The target was a redoxin domain-containing protein from Cellulomonadaceae, or possibly one domain of it, with the sequence: MIALGQRAPLVRLTDTRGTPADVGAPGGPALVVFLPAAFTPVCSGELAGLRRVLPRVREAGAEVLAVACDSMFALRTWAEQEGLGEEPGLRVLSDFWPHGAASRAYEAFAAAAGTSTRASYLLDGDAVVRWSTRTAPGVARDLDEHADAVERLLVHGTGER

The starting design was a 65-residue minibinder: MSPEEVFDALFEIVIERADDKEKIRRLYKKYRDDEAFLEQLYYLYEISGNLESAAKELYRFIKSL

Predicted complex (target, then binder):
């Protein structure tokens, strides 16, 4: 895992509409959530959880970037199957080409599986890591914990609280 | 076939069948120099096994936009 206080890598990916999207860009806070694979029950549950907490995350000023090594075509189909339309503040990004580029840069790539790990990062507006978590492949993350982390950043958003 | 040759072949099939040909032309221009898109489309072609099947999937994607 990239250490707290480190500047996160900047990597350009493609979203499910074929539009470029940057991970680790300065601007506003971002919750970067790496997902092992589309079309699996744990990842589908985590996507649903992200959508459930999205209002809290957005109210606290952050966006959500969900990243998986599946192709953008696969991720598009998966997102549609899960009922995800265009959701302001939540984008699903393909880390397919170069394969795992963002996952590798964020130390969130499982080479034996050829997929991302279940790693999450909260980046502040300067792309500095302020919080992170990771679970085993079969263990869903707690998305309320993610929203709590974003809300703590807002309360302490100037870095002193 | 190269990723560029696959891209051209698939868009040629799709534009011939599309109702909104101007949308296809716009997307061709948008993606023709997008290496990430070209490589992912090439992957789609390889796993589809032939141009016809890959073109159906490409058109489905375009229709969803």
């Amino acid at each position: 895992m990239i250490a707290l206080g480190q500047r996160a890598p900047l990597v350009r990916l493609t979203d499910t509409r074929g539009t470029p999207a940057d991970v680790g860009a300065p601007g506003g806070p971002a919750l970067v959530v790496f997902l092992p694979a589309a079309f699996t029950p744990v990842c589908s549950g985590e996507l649903a959880g992200l959508r459930r907490v999205l209002p809290r995350v957005r109210e606290a000023g952050a966006e959500v970037l969900a990243v998986a090594c599946d192709s953008m075509f696969a991720l598009r189909t998966w997102a549609e199957q899960e009922g995800l339309g265009e959701e302001p503040g939540l984008r699903v990004l393909s880390d397919f080409w170069p394969h795992g580029a963002a996952s590798r840069a964020y130390e969130a790539f499982a080479a034996a599986a050829g997929t991302s790990t279940r790693a999450s990062y909260l980046l502040d507006g300067d792309a500095v890591v302020r919080w992170s978590t990771r679970t085993a492949p079969g263990v869903a993350r707690d998305l309320d914990e993610h929203a709590d982390a974003v809300e703590r950043l807002l309360v302490h958003g100037t870095g002193e609280r | 076939m190269s990723p560029e040759e696959v891209f051209d072949a698939l868009f040629e099939i799709v534009i011939e069948r599309a109702d909104d040909k101007e949308k296809i032309r716009r997307l061709y221009k948008k993606y023709r120099d997008d290496e990430a898109f070209l490589e992912q489309l090439y992957y789609l072609y390889e796993i589809s096994g032939n141009l016809e099947s890959a073109a159906k999937e490409l058109y489905r994607f375009i229709k969803s936009l």

All structures and outcomes here were predicted, and none came from a binding experiment.

The site combined a helical stretch of the target (M72, F73, R76, T77 and E80) with the segments around its R17 and its F96 and W97. Binder helix 3 lay across target M72, F73, F96 and W97, while helix 4 met target R17, M72, F73, R76 and T77. From helix 2, binder Y31 hydrogen-bonded to the backbone of target R17. Each mutation was made in the baseline, meaning the best binder design up to that point.

## Mutant K30E

K30E, compared with the starting design, was predicted to enhance affinity for the target. In helix 2, the lysine had grazed target G18 and T19, and the glutamate grazed only T19. Binder A36 gained contact with target W97. A negative charge may suit the neighbourhood of target R17, although no direct contact showed this. K30E was carried forward.

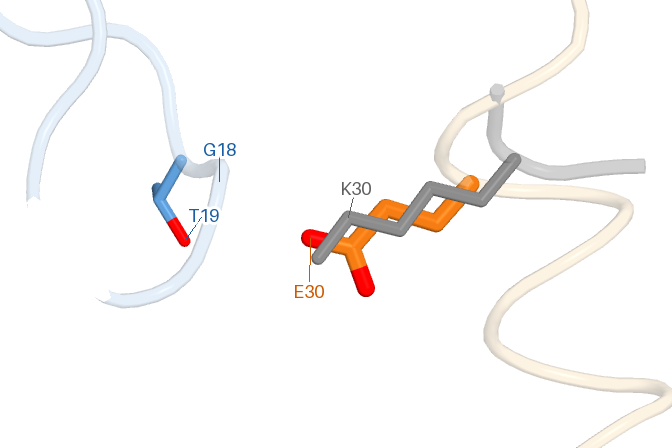
K30E beside target G18 and T19, with the old side chain in gray, the new one in orange and target residues in blue. These views use one predicted model apiece and draw its polar contacts as dashes; the text goes by what most predictions agree on, which may be fewer bonds.

## Mutant E39H

By the model's reckoning, E39H was a weaker binder than the baseline, and it was dropped. Both side chains rested against target W97 from helix 3. However, binder E35 lost its own contact with W97, and binder S64 lost a hydrogen bond to target E80, suggesting an indirect cost.

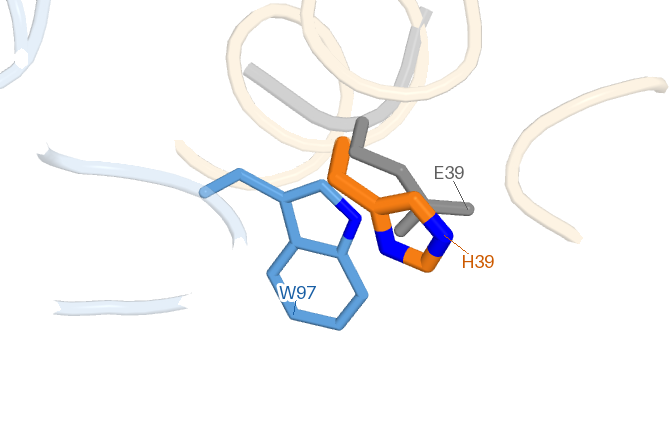
E39H beside target W97.

## Mutant L65T

Once L65T was made, the predicted interaction was undermined, so leucine stayed. This C-terminal leucine had lain against target R17, whereas threonine hydrogen-bonded to target R76. Binder F61 gained contact with target T16 and the binder S64 backbone bonded to R17, while binder A36 left target W97. The new polar contacts apparently did not make up for the lost packing.

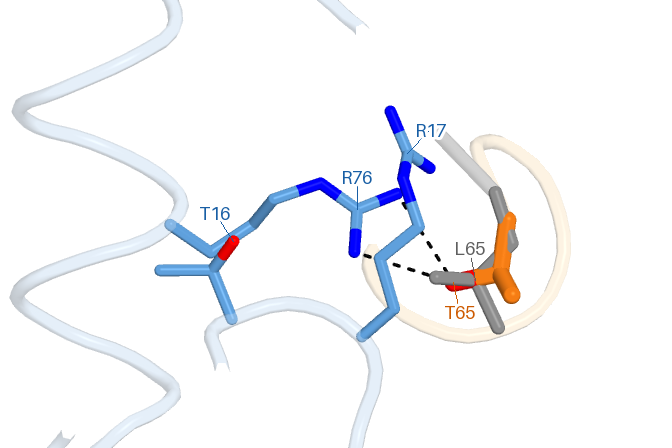
L65T with target T16, R17 and R76.

## Mutant L41I

L41I was predicted to reduce affinity sharply relative to the baseline and was discarded. The leucine, in helix 3, had contacted target F73, but the mutant could not be placed reliably on the target. Isoleucine is similarly hydrophobic but branches closer to the backbone, so shape probably mattered.

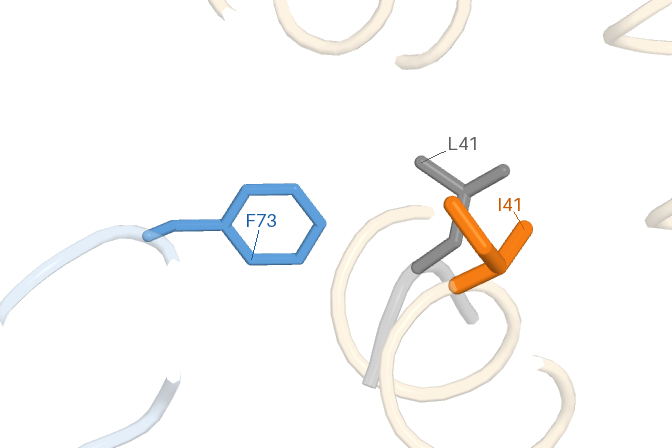
L41I beside target F73.

## Mutant L58M

The model rated L58M a far weaker binder than the baseline, and it was set aside. This helix 4 leucine had no consistent target contact, and the mutant's binding position was uncertain. The contacts did not explain the loss, though leucine may have supported the binder's own fold.

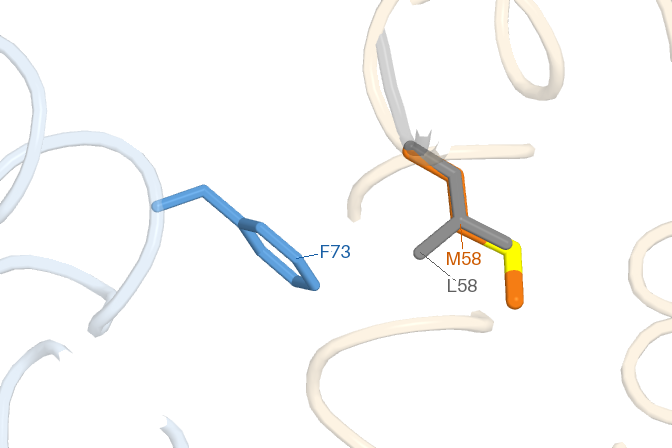
L58M with target F73.

## Mutant F61Q

With F61Q, the modelled interaction was severely undermined, and the baseline stood. From helix 4, the phenylalanine had bridged target R17, M72, F73 and R76. Glutamine gave no dependable complex, plausibly because a flexible polar chain could not replace the ring's broad nonpolar surface.

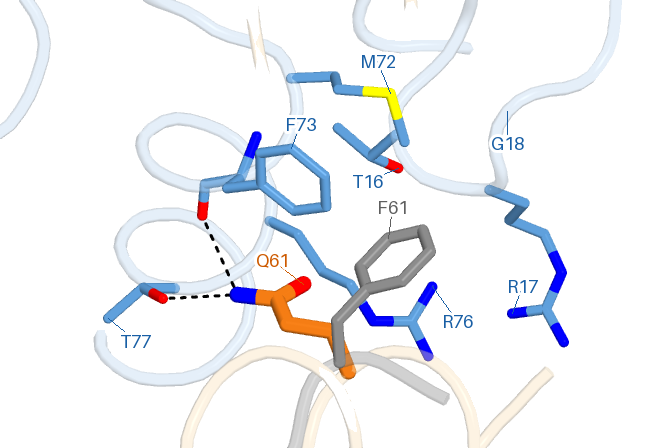
F61Q among target residues including R17, M72, F73 and R76.

## Mutant F37L

Against the baseline, F37L was predicted to lower affinity and was not kept. The helix 3 phenylalanine had touched target M72 and F73, but leucine reached only M72, suggesting that the larger ring was needed to span both. Binder F61 gained target T16, while binder A36 lost target W97 and binder S64 lost its bond to target E80.

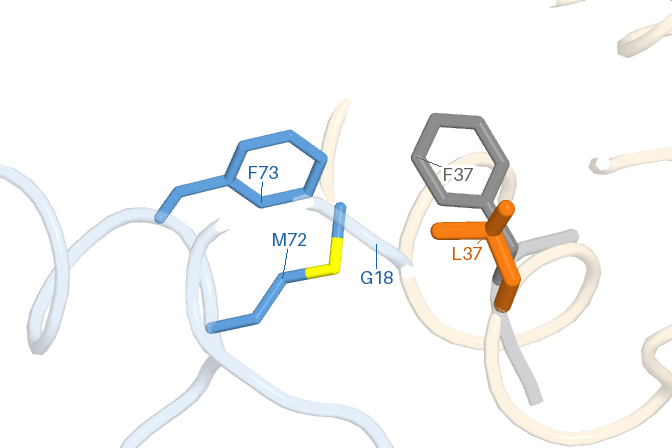
F37L with target G18, M72 and F73.

## Mutant F61H

By the model's estimate, F61H bound more weakly than the baseline, so phenylalanine remained. Histidine kept contact with target R17, F73 and R76 and added a hydrogen bond to R76, but lost target M72. Binder A36 and S64 again parted from target W97 and E80, respectively. The loss was milder than with glutamine, perhaps because a flat ring preserved part of the packing.

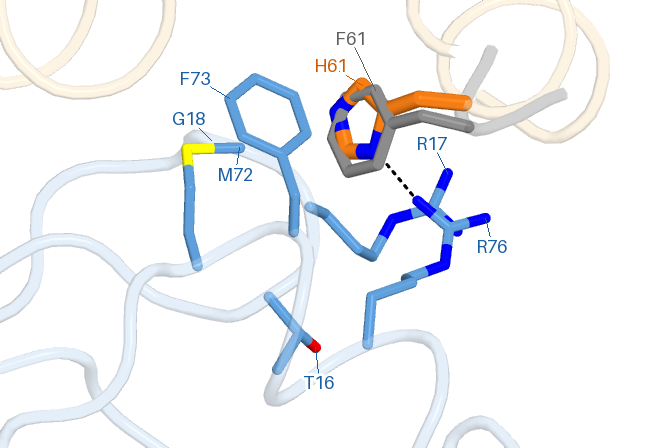
F61H among target residues including R17, M72, F73 and R76.

## Mutant Q40M

Once Q40M was made, the computed interaction was greatly weakened, and the mutation was dropped. In helix 3, glutamine had hydrogen-bonded to target S94 and the target M72 backbone while lying against M72 and target F96. Methionine yielded no trustworthy arrangement, possibly because it lacked the amide that made those bonds.

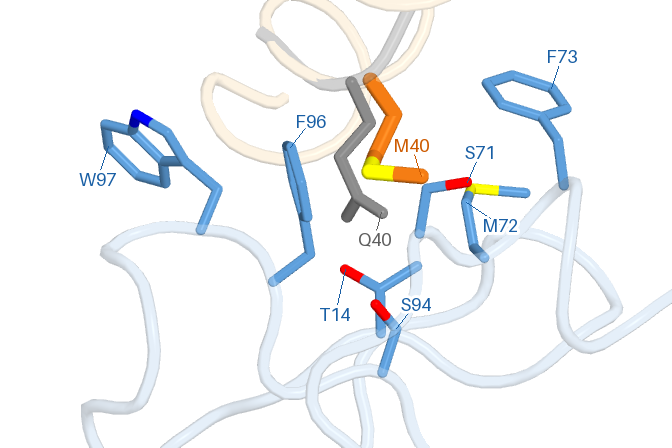
Q40M laid onto the earlier design's pose, near target M72, S94 and F96.

## Mutant L65A

L65A was expected to reduce affinity compared with the baseline and was not retained. Alanine only brushed target R17, suggesting that it was too short to stand in for leucine. Binder F37 and L41 both lost target F73, and the binder S64 backbone bond moved from target R76 to R17. New contacts from binder F61 to target T16 and G18 apparently did not compensate.

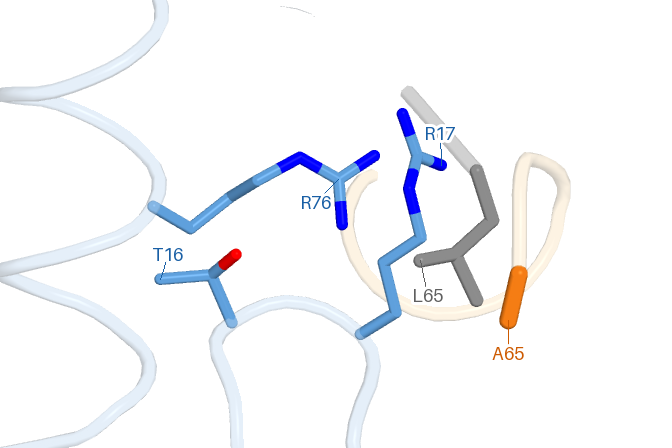
L65A with target T16, R17 and R76.

## Mutant Q40N

By the model's reckoning, Q40N was a stronger binder than the baseline. Asparagine kept the bond to the target M72 backbone and the contacts with target M72 and F96, and it added target F73. The bond to target S94 disappeared, as did the contact between binder A36 and target W97. The shorter amide may have fitted more snugly against the target helix. Q40N joined K30E in the baseline.

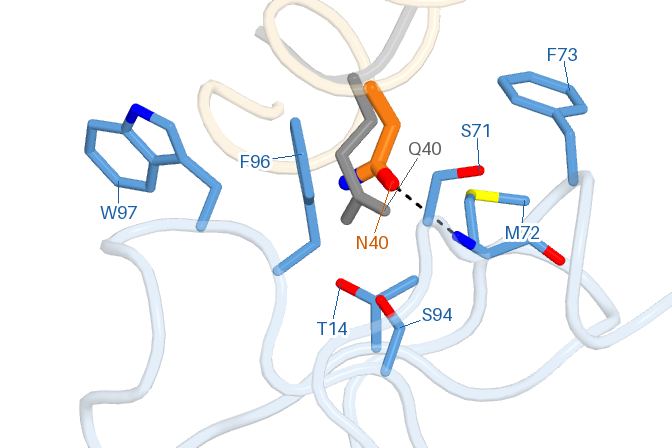
Q40N among target residues including M72, F73, S94 and F96.

## Mutant L65E

With L65E, the predicted interaction was severely undermined, and leucine was kept. Its contact with target R17 gave way to glancing ones with R17 and target R76, despite their complementary charge. Binder E35 gained a hydrogen bond to target W97, binder F61 reached target T16, and target S71 exchanged binder Y43 for N40. As with threonine and alanine, the loss of nonpolar contact along R17 was a likely cost.

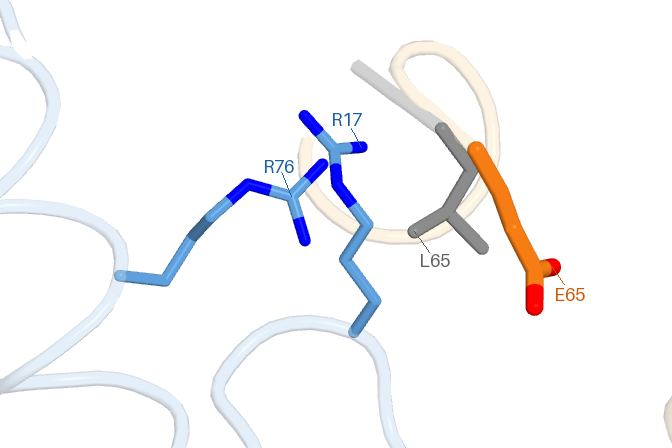
L65E beside target R17 and R76.

## Mutant L44F

L44F, compared with the baseline, was predicted to reduce affinity greatly and was discarded. Both residues met target F73 from helix 3, so the contacts offered no explanation. The bulkier ring may have crowded its surroundings.

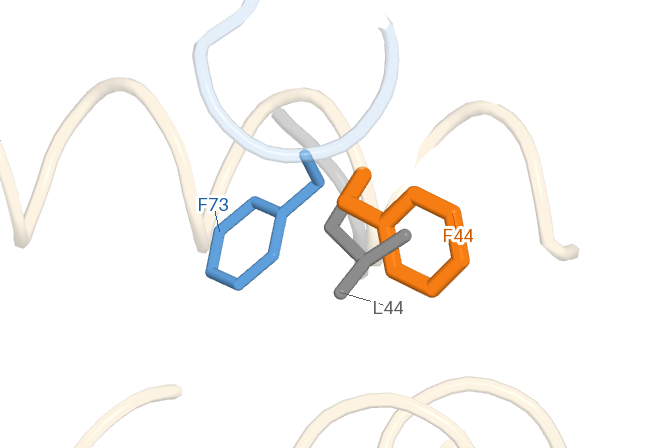
L44F beside target F73.

## Mutant N40H

The model rated N40H a much weaker binder than the baseline, so asparagine stayed. That residue had bonded to the target M72 backbone amid target M72, F73 and F96, whereas histidine left the complex poorly defined. Histidine can form hydrogen bonds, but its ring probably had an unsuitable size or geometry here.

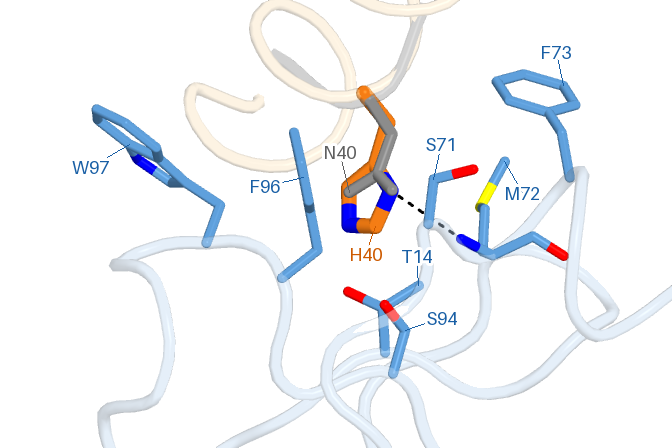
N40H among target residues including M72, F73 and F96.

## Mutant E39D

Once E39D was made, the modelled interaction was greatly weakened, and the mutation was set aside. Glutamate had rested against target W97, and the aspartate mutant could not be positioned with confidence. Since the charge was unchanged, length may have mattered, although the histidine mutant suggested that reaching W97 was not sufficient.

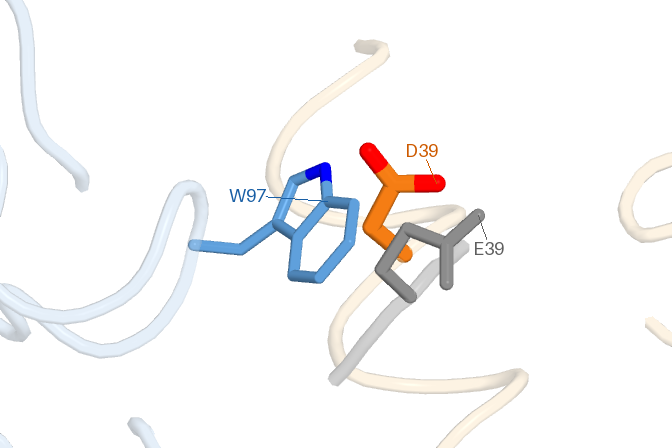
E39D beside target W97.

## Mutant N40W

N40W was predicted to cut affinity sharply relative to the baseline and was not kept. No reliable complex emerged. Tryptophan was probably too large for the space that asparagine occupied among target M72, F73 and F96, and like methionine and histidine it offered no side-chain amide to the M72 backbone.

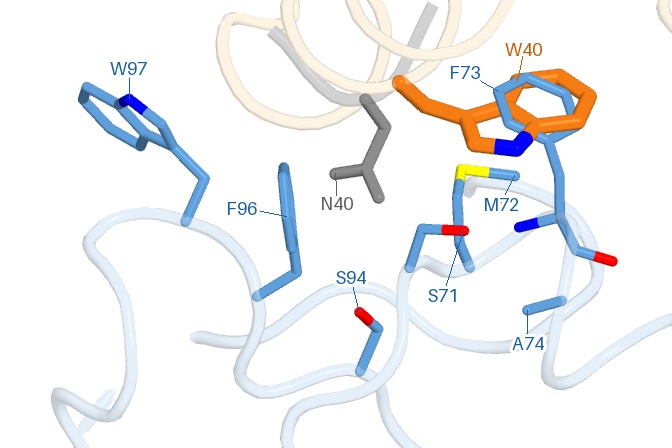
N40W laid onto the earlier design's pose, near target M72, F73 and F96.

## Mutant D34N

By the model's estimate, D34N bound more strongly than the baseline. In the loop before helix 3, aspartate had only skimmed target G18 and P20, whereas asparagine hydrogen-bonded to the G18 backbone. An amide can donate a hydrogen bond to a backbone carbonyl and a carboxylate cannot, which plausibly explained the gain. D34N was carried forward.

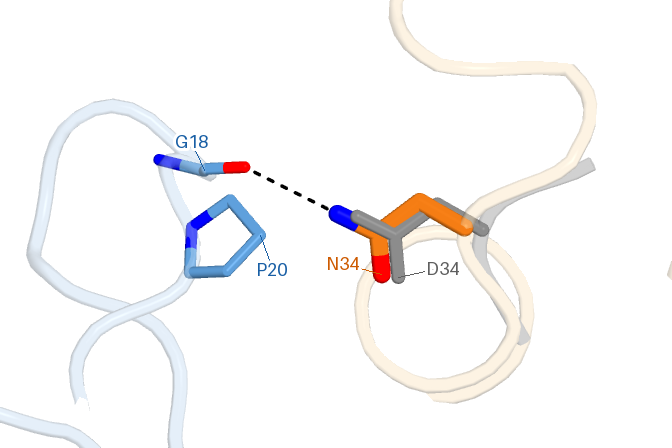
D34N beside target G18 and P20.

## Final design and target preferences

The best design combined K30E, D34N and Q40N: MSPEEVFDALFEIVIERADDKEKIRRLYKEYRDNEAFLENLYYLYEISGNLESAAKELYRFIKSL

It was predicted to bind far better than the starting design, with a confidently modelled interface.

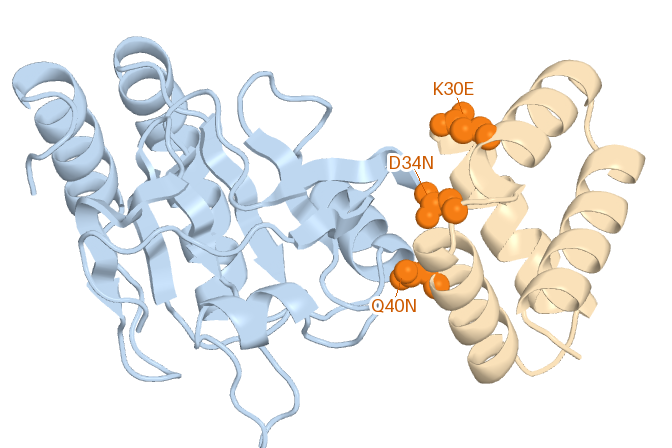
The final complex, with the target in pale blue, the binder in pale orange and the mutated side chains as orange spheres.

The predictions favored a closely fitted hydrophobic centre over target M72 and F73, with phenylalanine at binder positions 37 and 61 and leucine at 41 and 44. They preferred asparagine at binder positions 40 and 34, where short amides bonded to the target backbone at M72 and G18. At the edges, they favored binder L65 along target R17, binder E39 against target W97, and glutamate over lysine at binder position 30. Binder Y31, E35, Y43, R60 and S64 also lined the interface, but no alternatives were tested.

The predictions disfavored smaller or more polar replacements for the binder's F37 and F61, altered branching at 41, added bulk at 44, and methionine or a ring at 40. They also argued against histidine or aspartate at 39, small or polar residues at 65, and methionine at 58, even though that position had no steady hold on the target.